# A nanobody on the strands and helices of GrpE

The surface this nanobody covers on the nucleotide exchange factor GrpE combines strands bearing exposed isoleucines with helical stretches rich in charged residues. All structures and binding effects here are predicted by computation, not measured in a laboratory.

Target sequence: MRPLVDIANQVHALEKKAEKDKQAGSGYNRPLQRIRQALLELGVSYHSPDGERYSETRTDVEASVAGESTDNLTITQVIKPIVTINGQIVQAGIVIVESV

Starting nanobody: EVQLVESGGGLVQPGGSLTLSCAASGFTVDDYYMAWYRQAPGKKRELVAGINIDGKTVYMDSVKGRFTISRDNAKNSVYLQMNSLRAEDTAVYYCATFLDRDDDGTSYYQIYELWGQGTLVTVSS

Computed backbone of the complex, before any changes:
């Protein structure tokens, strides 16, 4: 399981870097999408929950709050994705949340 | 051999500026979320600033507009430029990241927090 989680983390990191570099993204997005699909066939999926609402009842992420307010927390940075293997979460996402 | 080493702390007057440095070894700072935390005596450690692998930054509210986090890949280092310093900025400042840990015996995956030793910033007249 560890090697599959490592691969998911690296594919997620590459996707995140490719989004920043639009020129490199045009050349890397298809290979990354094919790797993501191969992972799905192996029962491995990952989810980057950027933009989602955060509440303390949510167990799929570990959050650091940036600021003093705890009202209307939204995930604004994803450090590690949520990784699921065969329908079970095996890595909680590591995220930064902010009041928006 | 994996470590973070902070430097640049010291005594500064209110309104002054200071640059903290964090030198990394054993990994590349461009590949990891890098953050500065601080802890004042009797207080909880708090996130001051962070920079993600895509270059996005985050700041705590009280330092926005005064502090800037940056990364220098050539020097494998992260910096915190602190301007308009106030007495409440007095704290030990820590550089930190999250690495994967391979062998804790309890999980196939474990997030390993890596911390530097800290550098003291004192803002006083």
């Amino acid at each position: 399981m560890r090697p599959l989680v490592d691969i998911a983390n690296q594919v997620h990191a590459l996707e995140k870097k490719a989004e920043k570099d639009k020129q490199a993204g045009s050349g890397y997005n298809r290979p990354l999408q094919r790797i993501r699909q191969a992972l799905l066939e192996l029962g491995v999926s990952y989810h980057s929950p950027d933009g989602e609402r955060y509440s303390e009842t949510r167990t799929d992420v570990e959050a650091s709050v940036a600021g003093e307010s705890t009202d209307n927390l939204t995930i604004t940075q994803v450090i590690k994705p949520i990784v699921t293997i065969n329908g079970q979460i095996v890595q909680a996402g590591i995220v930064i949340v902010e009041s928006v | 051999e994996v470590q973070l080493v902070e430097s640049g702390g010291g005594l500064v007057q209110p309104g002054g500026s200071l640059t903290l440095s964090c030198a990394a070894s054993g990994f590349t700072v461009d590949d990891y979320y890098m953050a500065w935390y601080r802890q004042a005596p009797g207080k909880k450690r708090e996130l001051v600033a962070g920079i993600n692998i895509d270059g996005k930054t985050v700041y705590m509210d009280s330092v926005k507009g005064r502090f800037t986090i940056s990364r220098d890949n050539a020097k494998n280092s992260v910096y915190l430029q602190m301007n308009s310093l106030r007495a409440e900025d007095t704290a030990v400042y820590y550089c930190a990241t999250f690495l994967d840990r391979d062998d804790d015996g309890t999980s196939y995956y474990q997030i390993y927090e890596l911390w530097g030793q800290g550098t003291l910033v004192t803002v006083s007249s």

Numbering runs sequentially along each chain. Each step mutates the baseline, the best design so far, which changes only when a variant beats it. CDR1, CDR2 and CDR3 are the nanobody's binding loops.

## The CDR1 and CDR2 contacts

Problem: Does Y to M at position 33 weaken binding?

Solution: Yes, the predicted loss is large. The tyrosine rests against target I79 and I96, whereas the methionine variant has no reliable pose. A flexible chain may cover these isoleucines less well than a broad ring.

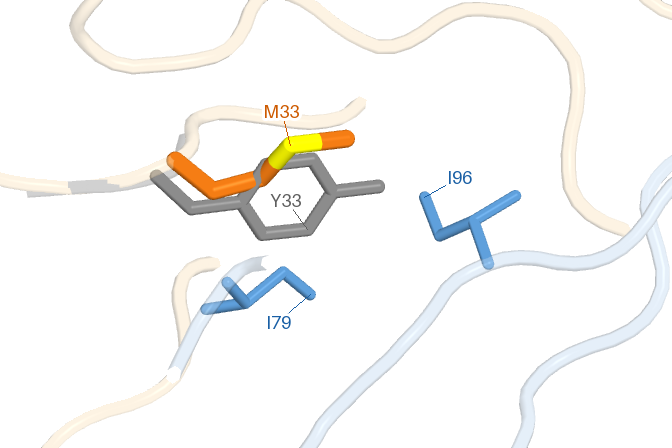
Y to M at position 33 near target I79 and I96, with the old side chain gray, the new orange and target residues blue. Only one of the repeated predictions is pictured each time, with dashes for its possible hydrogen bonds; the text goes by what most predictions agree on, which may be fewer bonds.

Problem: Does N to L at position 52 make a better binder?

Solution: No, it is predicted to be far worse. Asparagine hydrogen-bonds to target Q77 and the V78 backbone. Leucine's side chain can do neither, which may explain why no convincing pose emerges.

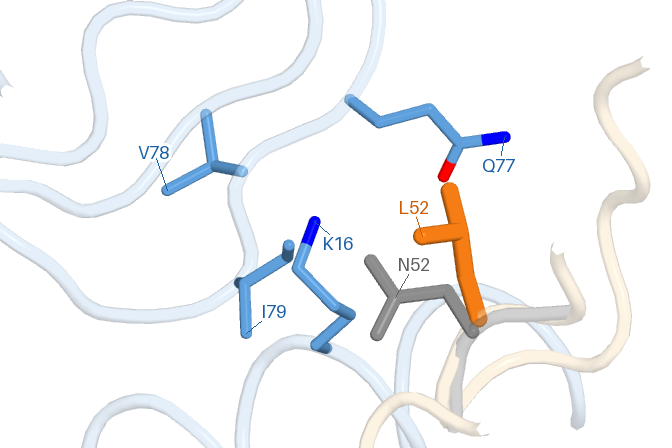
N to L at position 52, overlaid on the earlier pose, near target Q77 and V78.

Problem: Does K to Q at position 56 favor or disfavor binding?

Solution: It strongly disfavors predicted binding. The lysine forms a salt bridge with target D50; with neutral glutamine, the binder's placement is uncertain. Lost charge is one possible cause.

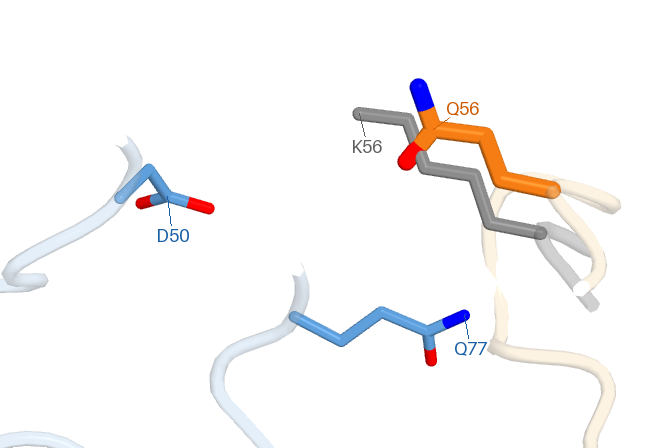
K to Q at position 56 near target D50 and Q77.

## CDR3 and CDR2 beside the helices

Problem: Is D to A at position 102 likely to strengthen binding?

Solution: Yes, likely, and this becomes the baseline. Aspartate only grazes target R2 and alanine makes no lasting contact, so contacts don't explain the gain. Binder K56 also loses its bridge to target D50, suggesting that bridge is dispensable.

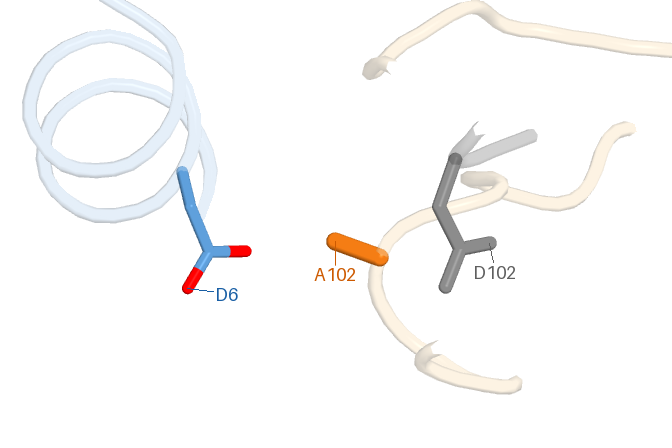
D to A at position 102 near target D6, with the old binder overlaid on the new pose.

Problem: Do D to Q at position 100 and I to W at position 111 weaken binding?

Solution: Yes, predicted binding falls. Glutamine hydrogen-bonds to target D6, relieving a like-charge pairing but giving up a salt bridge to target K80. Of isoleucine's target partners, K80, Q91 and I94, tryptophan keeps only I94. Binder D30 and D54 also lose bonds, and neither mutation can be blamed alone.

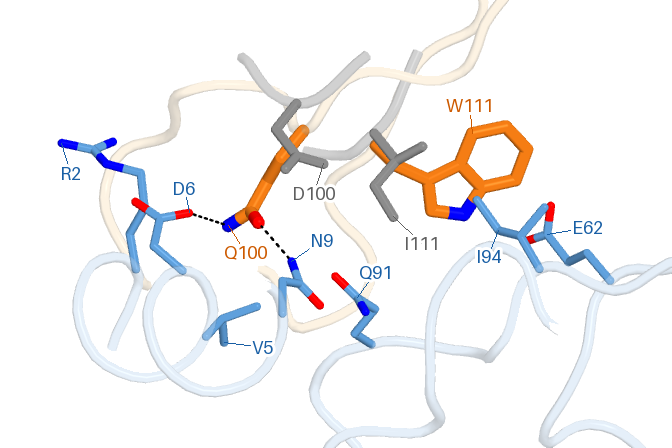
D to Q at position 100 and I to W at position 111 near target D6, Q91 and I94.

Problem: Does D to Y at position 54 improve the binder?

Solution: No, the prediction is far worse, with no dependable pose. Aspartate lies against target K16 and pairs with its charge, a role that bulky, neutral tyrosine probably cannot fill.

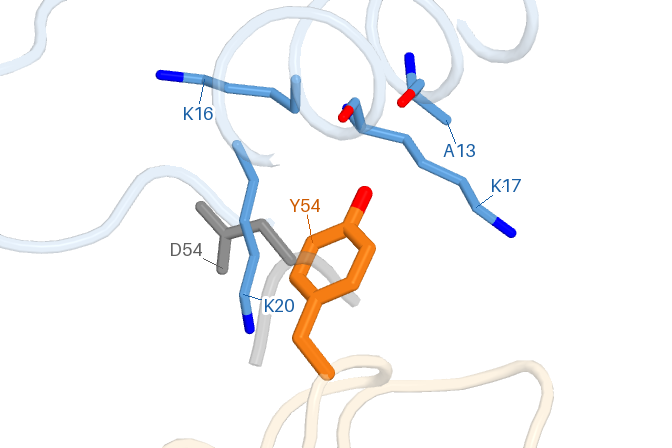
D to Y at position 54 near target K16, K17 and K20.

Problem: Do N to L at position 52 and F to I at position 98 help or hurt?

Solution: They hurt predicted binding badly. In the baseline, asparagine bonds to target Q77 and V78, and phenylalanine covers target I79 and I94. The variant cannot be placed confidently. Leucine was already damaging alone, so this says little about position 98.

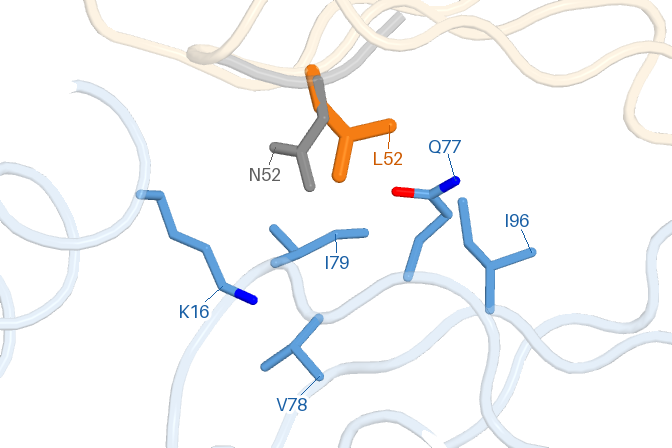
N to L at position 52 near target Q77, V78 and I79.

Problem: Are D to S at position 54 and S to G at position 107 likely to strengthen binding?

Solution: No, they are predicted to weaken it greatly. Position 54 trades its bridge to target K16 for contact with K20, while position 107 stops brushing target R2. Binder N52 and T57 lose hydrogen bonds to target V78 and Q77, though binder K56 gains one to the target T76 backbone. CDR2 may have shifted, but neither mutation is isolated.

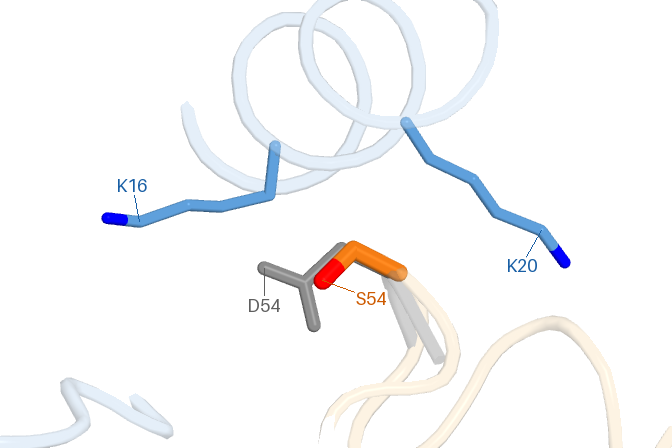
D to S at position 54 near target K16 and K20.

## CDR3 across the strands

Problem: Do S to Q at position 107 and I to Q at position 111 weaken binding?

Solution: No, predicted binding is about the same, and the baseline stays. Position 107 swaps a glancing contact with target R2 for one with V90. Binder Q111 still meets target K80 and I94 and hydrogen-bonds to Q91, so a polar residue seems tolerable here.

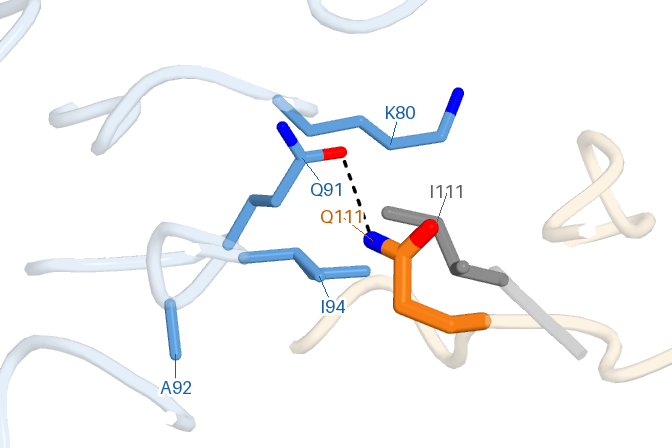
I to Q at position 111 near target K80, Q91 and I94.

Problem: Do F to I at position 98 and I to P at position 111 make a better binder?

Solution: Yes, by prediction, and both carry forward. Binder I98 retains target I79 and I94, while proline keeps only I94. Binder Y109 gains contact with target Q91, and binder D100 no longer sits close to the like-charged target D6. Smaller side chains may let the loop settle better, but credit belongs to the pair.

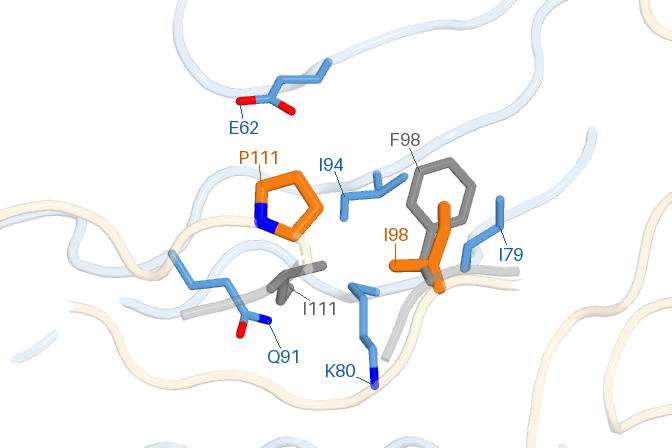
F to I at position 98 and I to P at position 111 near target I79 and I94.

Problem: Does Y to V at position 109 favor or disfavor binding?

Solution: It favors predicted binding and joins the baseline. Tyrosine touches target R2, V5 and Q91, with a backbone hydrogen bond to V90; valine nestles against R2, V5 and V90 without that bond. Binder Q110 now reaches target A92, and binder P111 meets target K80, suggesting that compact valine lets its neighbors approach.

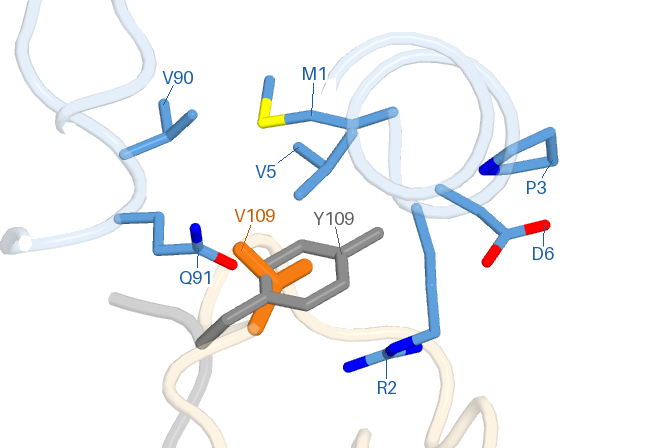
Y to V at position 109 near target R2, V5 and V90.

## Around target Q77 and I96

Problem: Is V to Y at position 58 likely to strengthen binding?

Solution: No, much weaker binding is expected. Valine fits against target I96 and E98, while tyrosine yields no trustworthy pose, perhaps because its ring lacks room.

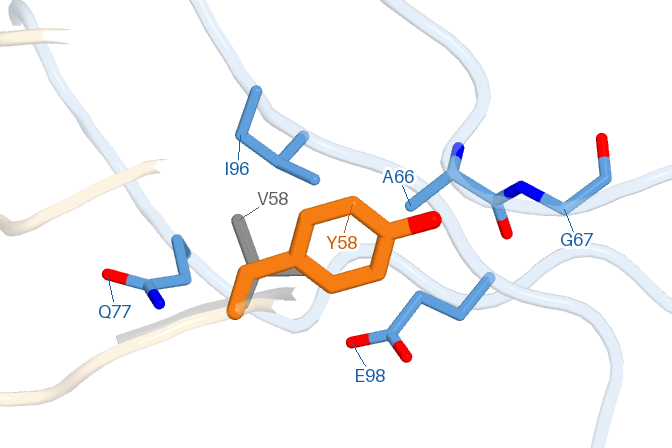
V to Y at position 58, overlaid on the earlier pose, near target I96 and E98.

Problem: On this baseline, does Y to M at position 33 weaken binding?

Solution: Yes, the predicted loss is again large. Methionine keeps target I79 but loses I96, and CDR3 loses packing against target A92 and K80. Gains at binder V58 and K64 don't compensate. The ring appears to be needed to span both isoleucines.

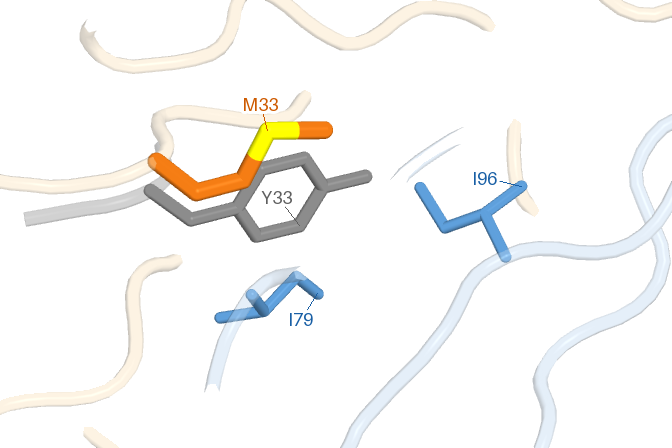
Y to M at position 33 near target I79 and I96.

Problem: Does N to K at position 52 improve the binder?

Solution: No, it is computed to be far worse, with an uncertain pose. Lysine is polar, but probably too long to reproduce asparagine's hydrogen bonds to target Q77 and V78.

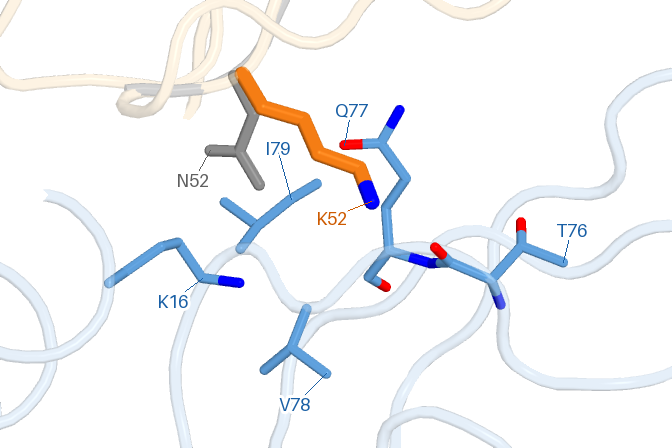
N to K at position 52, overlaid on the earlier pose, near target Q77 and V78.

## The target's basic residues and A92 loop

Problem: Does D to K at position 104 favor or disfavor binding?

Solution: It disfavors predicted binding. Aspartate forms a salt bridge with target R2, whereas lysine finds no stable partner and may be repelled. Binder Q110 also lets go of target A92.

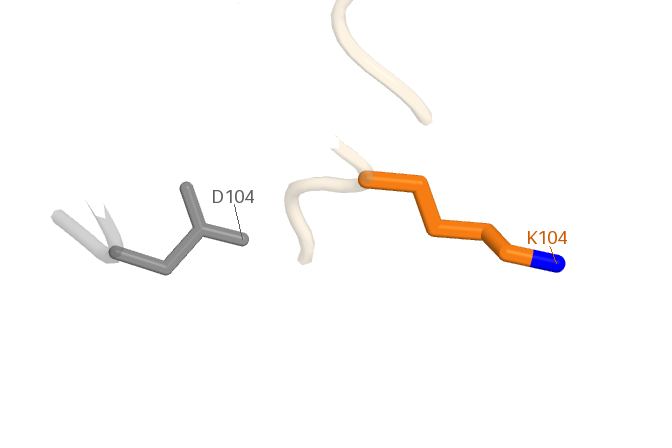
D to K at position 104, with the old binder overlaid on the new pose.

Problem: Is Q to V at position 110 likely to strengthen binding?

Solution: No, it is expected to weaken it. Glutamine touches target A92 and hydrogen-bonds to its backbone; valine makes no consistent contact. Binder Y108 picks up a bond to A92, but contacts with target R2 and K80 are lost, so the cost may be spread along the loop.

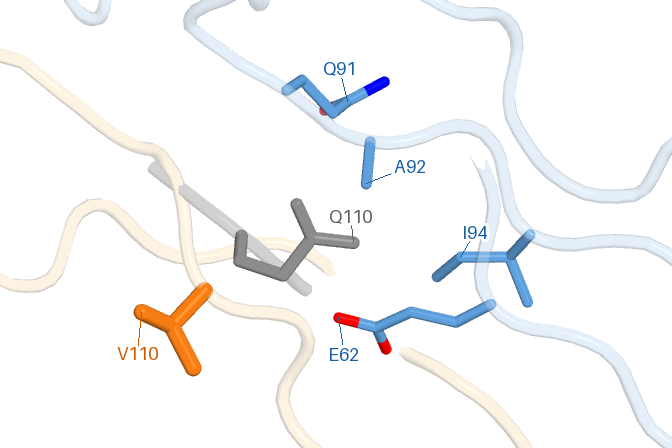
Q to V at position 110 near target Q91 and A92.

Problem: Does I to D at position 53 weaken binding?

Solution: No, modelled binding is about equal, and the baseline stays. Packing against target A13 and K16 gives way to a salt bridge with K16. Binder D54 loses its own bridge to that lysine, so gains and losses may cancel.

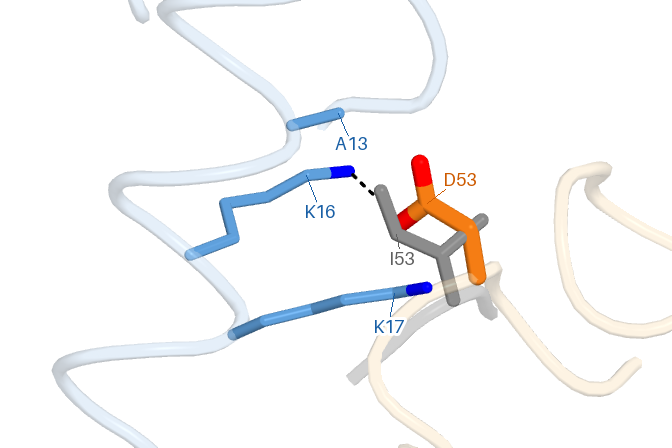
I to D at position 53 near target A13, K16 and K17.

Problem: Do D to E at position 100 and Q to V at position 110 make a better binder?

Solution: No, a far worse one is predicted. Glutamate keeps the bridge to target K80, but valine loses target A92. Binder D103 loses its bridge to target R2, and binder P111 leaves target K80 and Q91. Valine alone costs less, suggesting that the longer acid adds to the damage here.

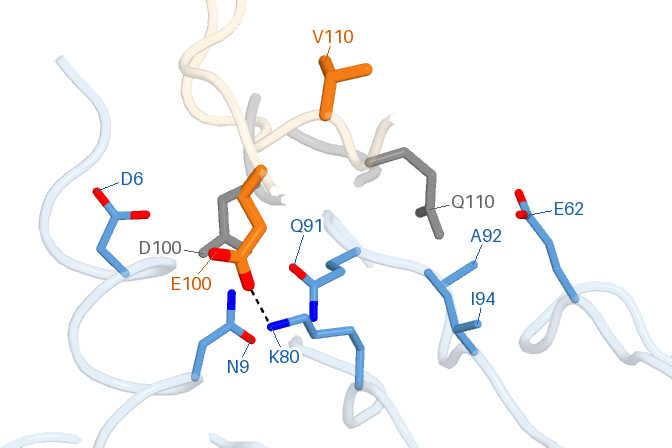
D to E at position 100 and Q to V at position 110 near target K80 and A92.

## The whole interface

The best design is the baseline set by Y to V at position 109, which also carries I98, A102 and P111. It is predicted to bind far better than the start, with a confidently modelled interface.

Final nanobody: EVQLVESGGGLVQPGGSLTLSCAASGFTVDDYYMAWYRQAPGKKRELVAGINIDGKTVYMDSVKGRFTISRDNAKNSVYLQMNSLRAEDTAVYYCATILDRADDGTSYVQPYELWGQGTLVTVSS

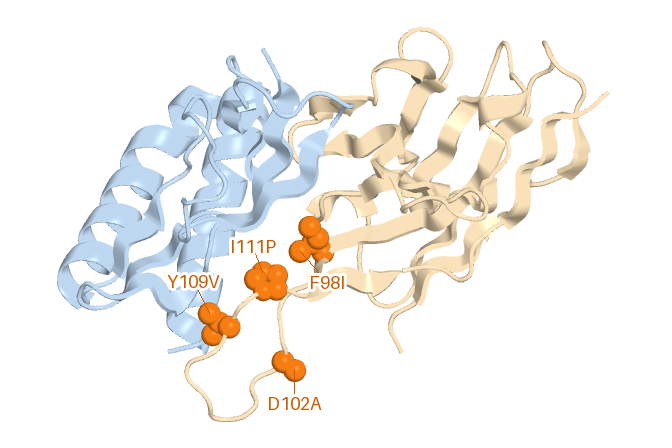
The final complex, with the target pale blue, the binder pale orange and side chains that differ from the start as orange spheres.

On the strands, the predictions favor an aromatic ring at binder position 33 over target I79 and I96, asparagine at 52 for hydrogen bonds, and compact valine at 58. They favor aspartates at binder positions 54, 100 and 104, facing target K16, K80 and R2 respectively, although position 100 is only tested in pairs. Lysine is preferred at binder position 56, for unclear reasons.

In CDR3, they favor alanine at 102, compact packing from V109 and the I98 and P111 pair, and glutamine at 110 to reach the target backbone. They argue against bulky rings at binder positions 54 and 58, reversing the charge at 104, and replacing the binder's Y33 or N52.